The target is the N-acetyltransferase GCN5 from Streptococcus pseudoporcinus.

Target sequence: MGHVTVFAEDADKTEGSFACMVVIRELDSSEVDRVAEIWLKMNKITHDYIDSSFWDKNLAEVRSQFLESEIYVAVDKQNICGFIGLTGEFVAGLFVETHYQSKGIGKQLLNTAKHYHTHLDLHVYSANQKAIKFYLSQGFEIDSVGVDASTNQKEYLLSW

Starting minibinder: SEVERVRARHAERLARREEELQRADPNSPEGKRLAALNLADESEYYKEVARAAERGGEPYAEVRAQALRELFELLMRLGIQV

The predicted pose of the binder on its target:
């Protein structure tokens, strides 16, 4: 199953857009180490209260799962700068490298998922207000409110 | 089975963990420390289930796959950054 980028041609013809000019495409199996590196680095920065060895210990399993998952990458001149991972209709994760954030890459990744899915769900912690505002701006709605038993953090189930 | 024993041990740990977590403010340093410990415990649990299922052979193939999916989703959810 080939997912082709919509955004490379749109980027060439878009006027007045804030979107970064990236290509969105499916992950190639040779690129698994690169997306795993993004996953590792971003989690170590974001969750500095968690021992960094936790992430190192889980790297092999994440790498293995990337090969079996629906993943699209954002590519800036052959440099992967972000990715979205799905399990069925569930957005498992959406990562954009720090210096590429707030340039519309998250939107481009999510739009690719929307091209191939008629419905999407995800969880987001209530404390992550930036992500909540992003998903609401992308047409997601709050479906329910709960508590993640793993962390005791309040979370929303968002649905598109 | 080995899978069943792993699951039974986790159920006991889950009950204790939920009591500890409910007593702490999740946004406090103590709440965050408890969450980090619980995440470590859960990730090891899913790996333990997967290993036990692998040793159990073909009848447990779906159990193994499910444990690895749960682990993946747990690890990916924490890093949503846009």
């Amino acid at each position: 199953m080939g997912h082709v980028t919509v955004f490379a041609e749109d980027a060439d013809k878009t006027e007045g857009s804030f979107a970064c000019m990236v290509v969105i495409r499916e992950l190639d199996s040779s690129e698994v180490d690169r997306v795993a590196e993004i996953w590792l680095k971003m989690n170590k920065i974001t969750h500095d209260y968690i021992d960094s060895s936790f992430w190192d210990k889980n790297l092999a399993e994440v790498r293995s799962q990337f090969l079996e998952s629906e993943i699209y990458v954002a590519v800036d001149k052959q440099n992967i700068c972000g990715f979205i991972g799905l399990t069925g209709e569930f957005v498992a994760g959406l990562f954009v490298e720090t210096h590429y954030q707030s340039k519309g890459i998250g939107k481009q990744l999510l739009n690719t998922a929307k091209h191939y899915h008629t419905h999407l769900d995800l969880h987001v912690y209530s404390a992550n207000q930036k992500a909540i505002k992003f998903y609401l701006s992308q047409g997601f709605e709050i479906d329910s409110v709960g508590v993640d038993a793993s962390t005791n953090q309040k979370e929303y189930l968002l649905s598109w | 089975s080995e899978v069943e024993r792993v699951r039974a041990r986790h159920a006991e740990r889950l009950a204790r963990r939920e009591e500890e977590l409910q007593r702490a403010d999740p946004n406090s340093p103590e709440g965050k420390r408890l969450a980090a410990l619980n995440l470590a415990d859960e990730s090891e649990y899913y790996k333990e289930v997967a290993r036990a299922a692998e040793r159990g052979g073909e009848p447990y193939a779906e159990v193994r796959a499910q444990a690895l999916r749960e682990l993946f989703e747990l690890l990916m959810r924490l890093g949503i950054q846009v």

All structures and binding outcomes here are computed predictions, not measurements.

The mutant L39A/K47E/R77N has lower predicted affinity than the starting design. In binder helix 2, A39 gives up leucine's packing on target F54 and T151, and E47 loses the hydrogen bond to target N58. In helix 3, neutral N77 cannot keep arginine's salt bridges to target D148 and E155. Any of these losses could matter, and the starting sequence remains the working design.

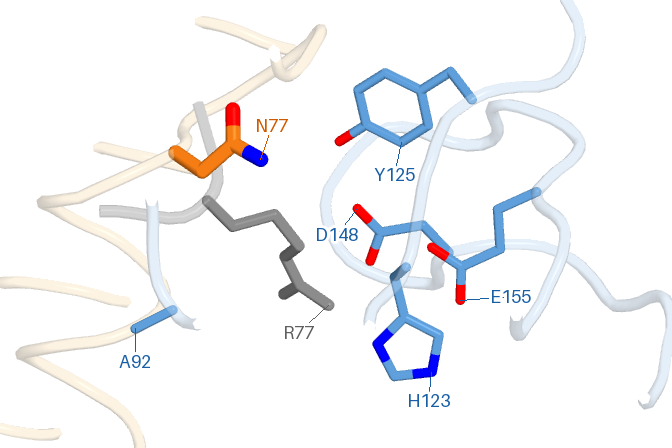
R77N near target D148 and E155, with the old side chain gray, the new one orange and target residues blue. Here and below, any dashes link polar atoms that lie close in one sampled model; the discussion ignores those that don't recur across predictions.

Carrying A35G, E42R and G79A, the binder is predicted to bind about as well as the working design. In helix 2, G35 loses packing on target T151, and R42 loses the hydrogen bond to target S150. In helix 3, A79 trades a backbone hydrogen bond to target N43 for packing on F95. Gains and losses may cancel, and none of these mutations is kept.

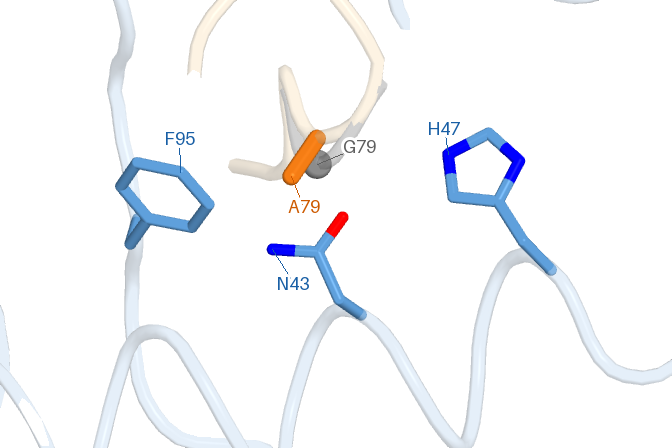
G79A beside target N43, H47 and F95.

With G79S alone, affinity is expected to increase. Glycine offered only a backbone hydrogen bond to target N43, whereas serine hydrogen-bonds to target W39 and N43 and packs on F95. A small side chain with a hydroxyl seems to suit this partly polar, partly aromatic spot. This mutant becomes the working design.

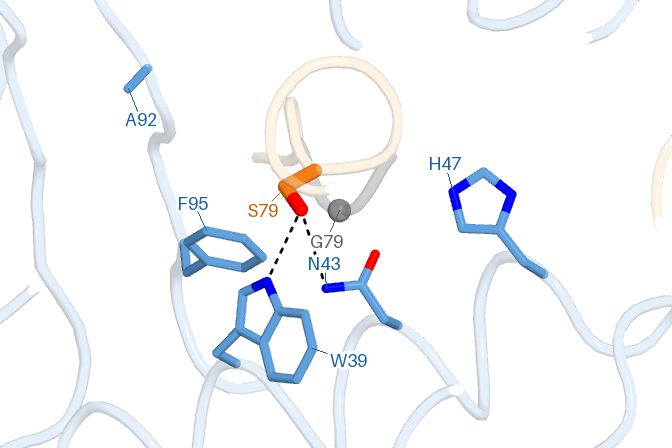
G79S among target W39, N43 and F95.

The binding call for L21V/S43A/S79G is a predicted loss. In helix 1, the shorter V21 still touches target N152 but loses its backbone hydrogen bond there and its packing on T151. Restoring G79 removes the serine's hydrogen bonds. New packing of binder A43 on target F54 apparently cannot compensate, so the working design stands.

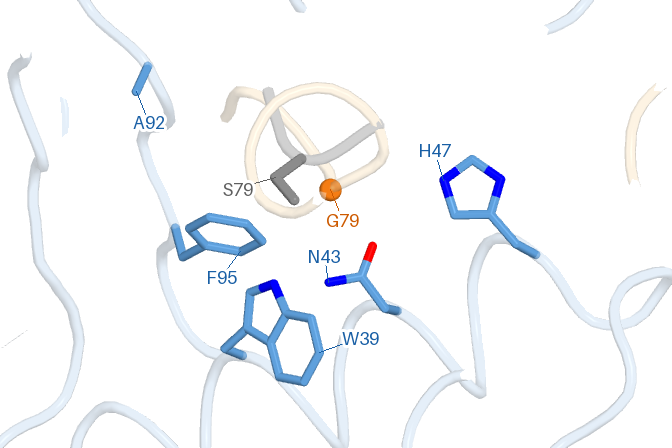
S79G beside target W39, N43 and F95.

Upon L21A and L68M, the modelled complex forms less readily. M68 in helix 3 gains packing on target E61, but A21 loses the same contacts as valine did. Nearby binder A24 and P26 also lose backbone hydrogen bonds to target N152 and Q153, suggesting that leucine helps seat this whole segment. Neither mutation is kept.

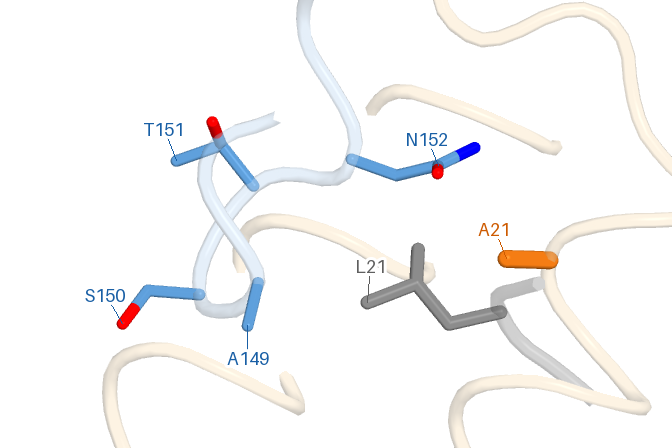
L21A beside target T151 and N152.

The mutant E42K/Q81N/V82Q has higher predicted affinity and becomes the working design. K42 keeps the hydrogen bond to target S150. In the binder's tail, N81 and Q82 lose most of their predecessors' contacts, including packing on target M42, F95 and F134. Meanwhile, binder R77 gains a hydrogen bond to target H123. The contacts do not clearly explain the gain, and no single mutation can take the credit.

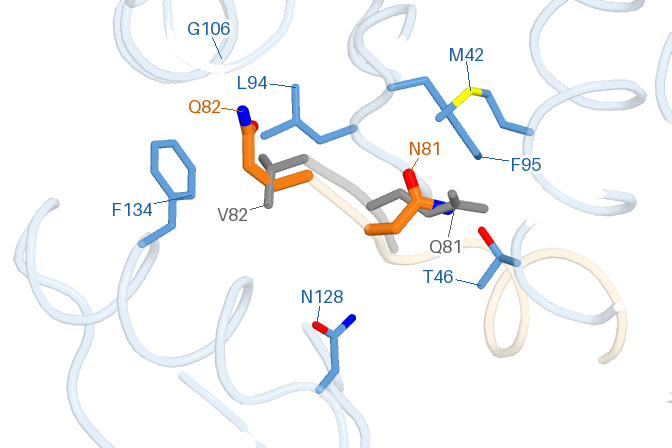
V82Q and Q81N with target M42, T46, L94, F95, N128 and F134.

Carrying G56L and I80L, the binder is expected to bind like the working design. Binder position 56 makes no lasting target contact with either residue. At the end of helix 3, L80 extends isoleucine's packing on target A92 to V91 and G93. Either hydrophobic shape seems acceptable there, and the working design is unchanged.

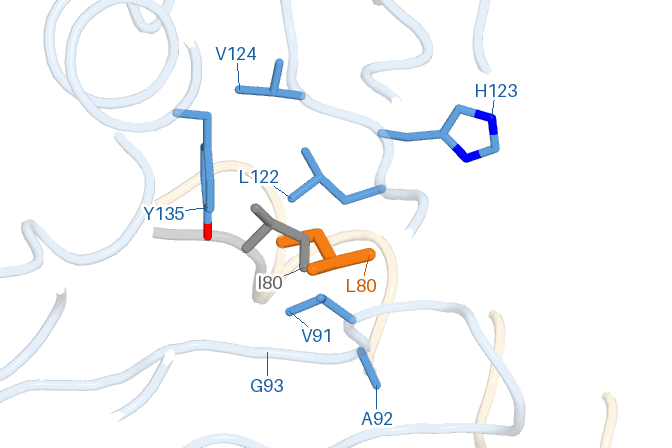
I80L against target V91, A92 and G93.

With A40L and F72L, predicted affinity increases. L40 in helix 2 only grazes target F54 and K57, while L72 in helix 3 keeps phenylalanine's packing on target Q65 but loses F66. Elsewhere, binder L39 and L78 gain packing on target I50, and binder N81 hydrogen-bonds to target N128. The benefit may therefore come from subtle reseating. Both mutations enter the working design.

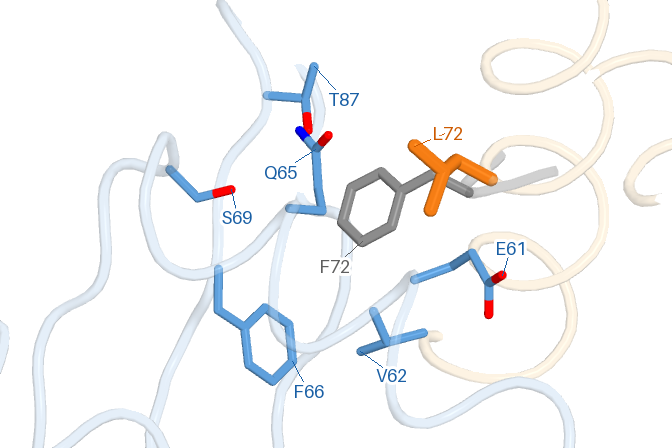
F72L near target Q65 and F66.

The computed binding call for M76Q is no change. Glutamine, similar in length to methionine but polar, packs on target A92 just as methionine does. This helix 3 position apparently does not require a hydrophobic side chain. The working design retains M76.

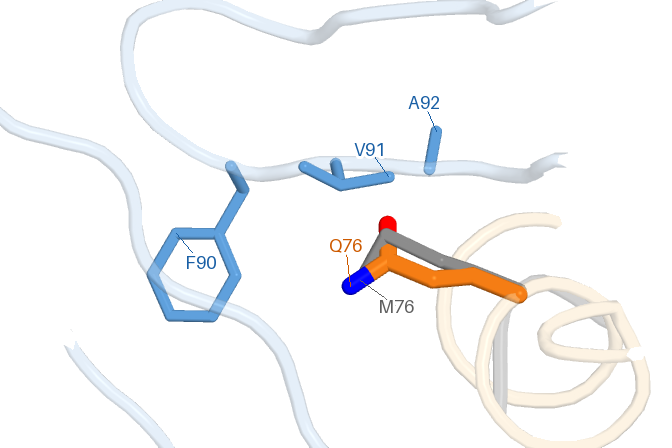
M76Q beside target A92.

Upon A36S and L78M, the complex is predicted to form less readily. S36 in helix 2 exchanges packing on target I50 for a hydrogen bond to the target's D51 backbone. M78 in helix 3 keeps leucine's contacts with target H47, I50, F54 and W55 and adds Y125, while binder N27 and N81 lose hydrogen bonds. Poorer nonpolar packing at 36 or methionine's flexibility could contribute, but the cause is unresolved. Both mutations are dropped.

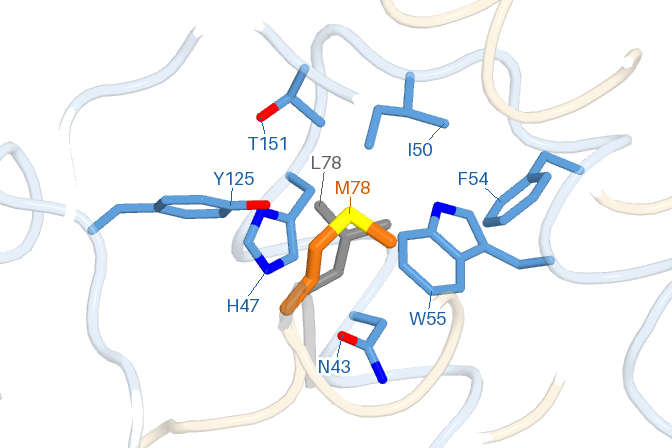
L78M among target H47, I50, F54, W55 and Y125.

The mutant L39I/L75E has far lower predicted affinity, and no reliable bound arrangement emerges. In the working design, L39 packs on target I50, F54 and T151, and L75 in helix 3 packs on target F54 and N58. Placing a charge against this aromatic patch is plausibly costly, though isoleucine's different branching may also hurt. Both leucines stay.

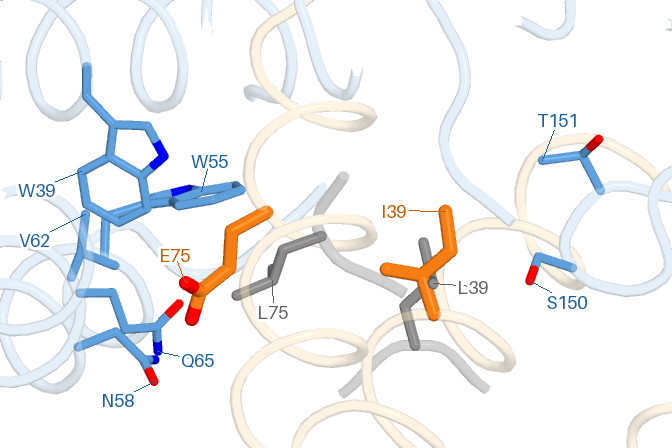
L75E and L39I with target W39, W55, N58, V62 and T151.

Carrying R77E alone, the binder is predicted to bind far worse than the working design. Arginine hydrogen-bonds to target H123, packs on D148 and forms a salt bridge with E155. Glutamate instead puts a negative charge close to both acidic residues. Lost attraction and added repulsion probably explain the drop, consistent with the earlier mutant containing neutral N77. R77 stays.

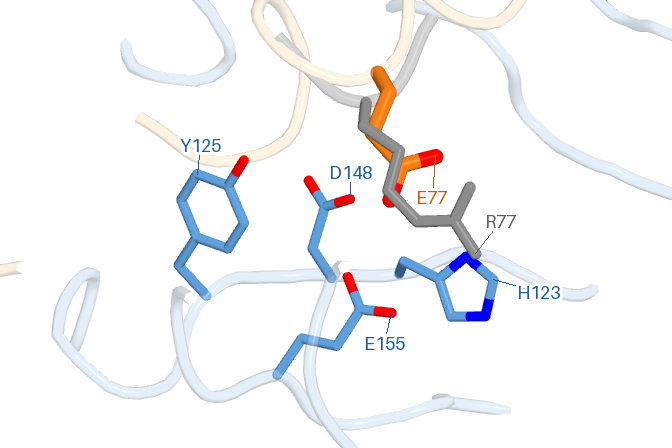
R77E facing target H123, D148 and E155.

With L21H and E44D, affinity is expected to fall sharply. D44 in helix 2 gains a salt bridge to target K57, which glutamate hardly reaches. However, H21 loses packing on target T151 and the backbone hydrogen bond to N152, binder A24 and P26 lose contacts, and the binder shifts on the target. This again suggests that leucine fits best at 21, although it is never changed alone. Neither mutation is kept.

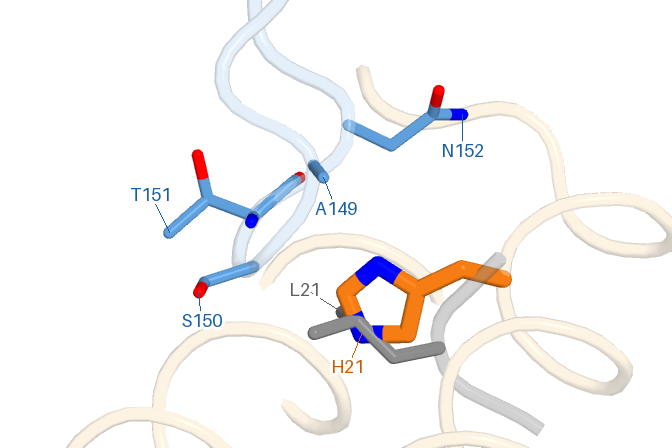
L21H beside target T151 and N152.

The binding call for E44I/K47L is a large predicted loss, with no dependable model of the complex. E44 has little target contact, but K47 hydrogen-bonds to target N58 and the K57 backbone and packs on E61. Leucine's side chain cannot make those bonds, so K47L is the likelier cause, though not an isolated one. The working design stands.

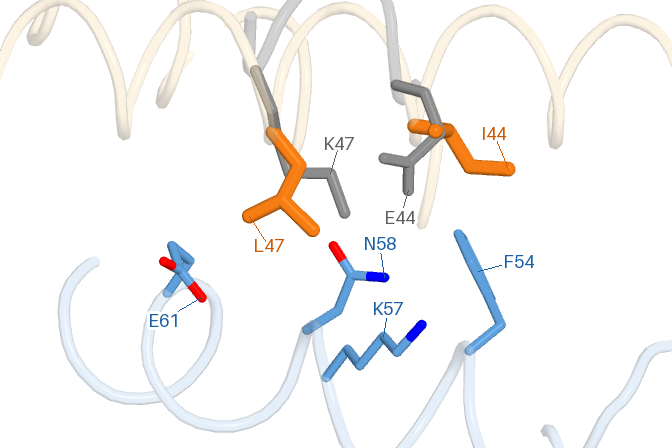
K47L and E44I near target K57, N58 and E61.

Upon Q22S, the modelled complex forms about as readily as before. Both side chains merely brush target N152 from helix 1, so shortening this one seems to cost little. The mutation is not kept.

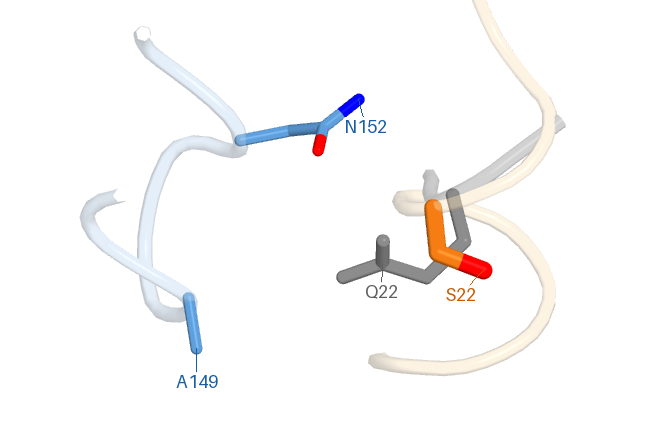
Q22S near target A149 and N152.

The best design carries A40L, E42K, F72L, G79S, Q81N and V82Q. It is predicted to bind far better than the start, with a confidently modelled interface.

Final sequence: SEVERVRARHAERLARREEELQRADPNSPEGKRLAALNLLDKSEYYKEVARAAERGGEPYAEVRAQALRELLELLMRLSINQ

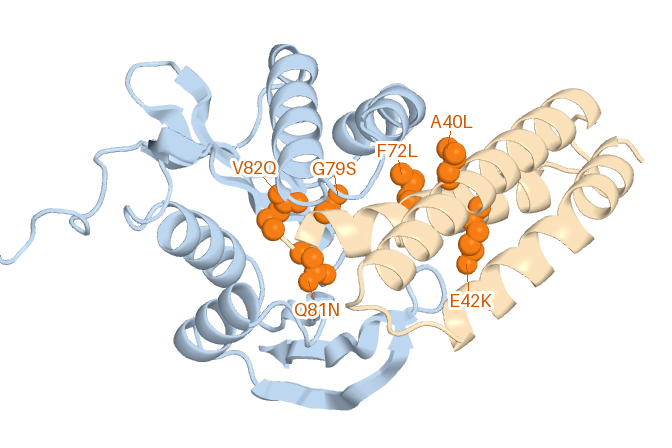
The final complex, with the target pale blue, the binder pale orange and side chains that differ from the start as orange spheres.

The predictions favor a binder with arginine at 77, facing target D148 and E155, and a small hydrogen-bonding serine at 79, beside target W39 and F95. Single mutations support both. Evidence from combined mutations favors leucines at 39, 75 and 78 on the target's hydrophobic patch around I50, F54 and W55, leucine at 21 against target T151 and N152, and lysine at 47 reaching target K57 and N58.

Binder L40, K42, L72 and the polar tail are favored only in their combinations. In the final model, binder N81 hydrogen-bonds to target Y125 and N128, and Q82 to target N43 and T46, though the tail's contacts vary between models. Binder positions 22, 56, 76 and 80 tolerate the replacements tried. The predictions argue most directly against a negative charge at 77, and also caution against charge at 75, replacing L21 and removing the lysine at 47.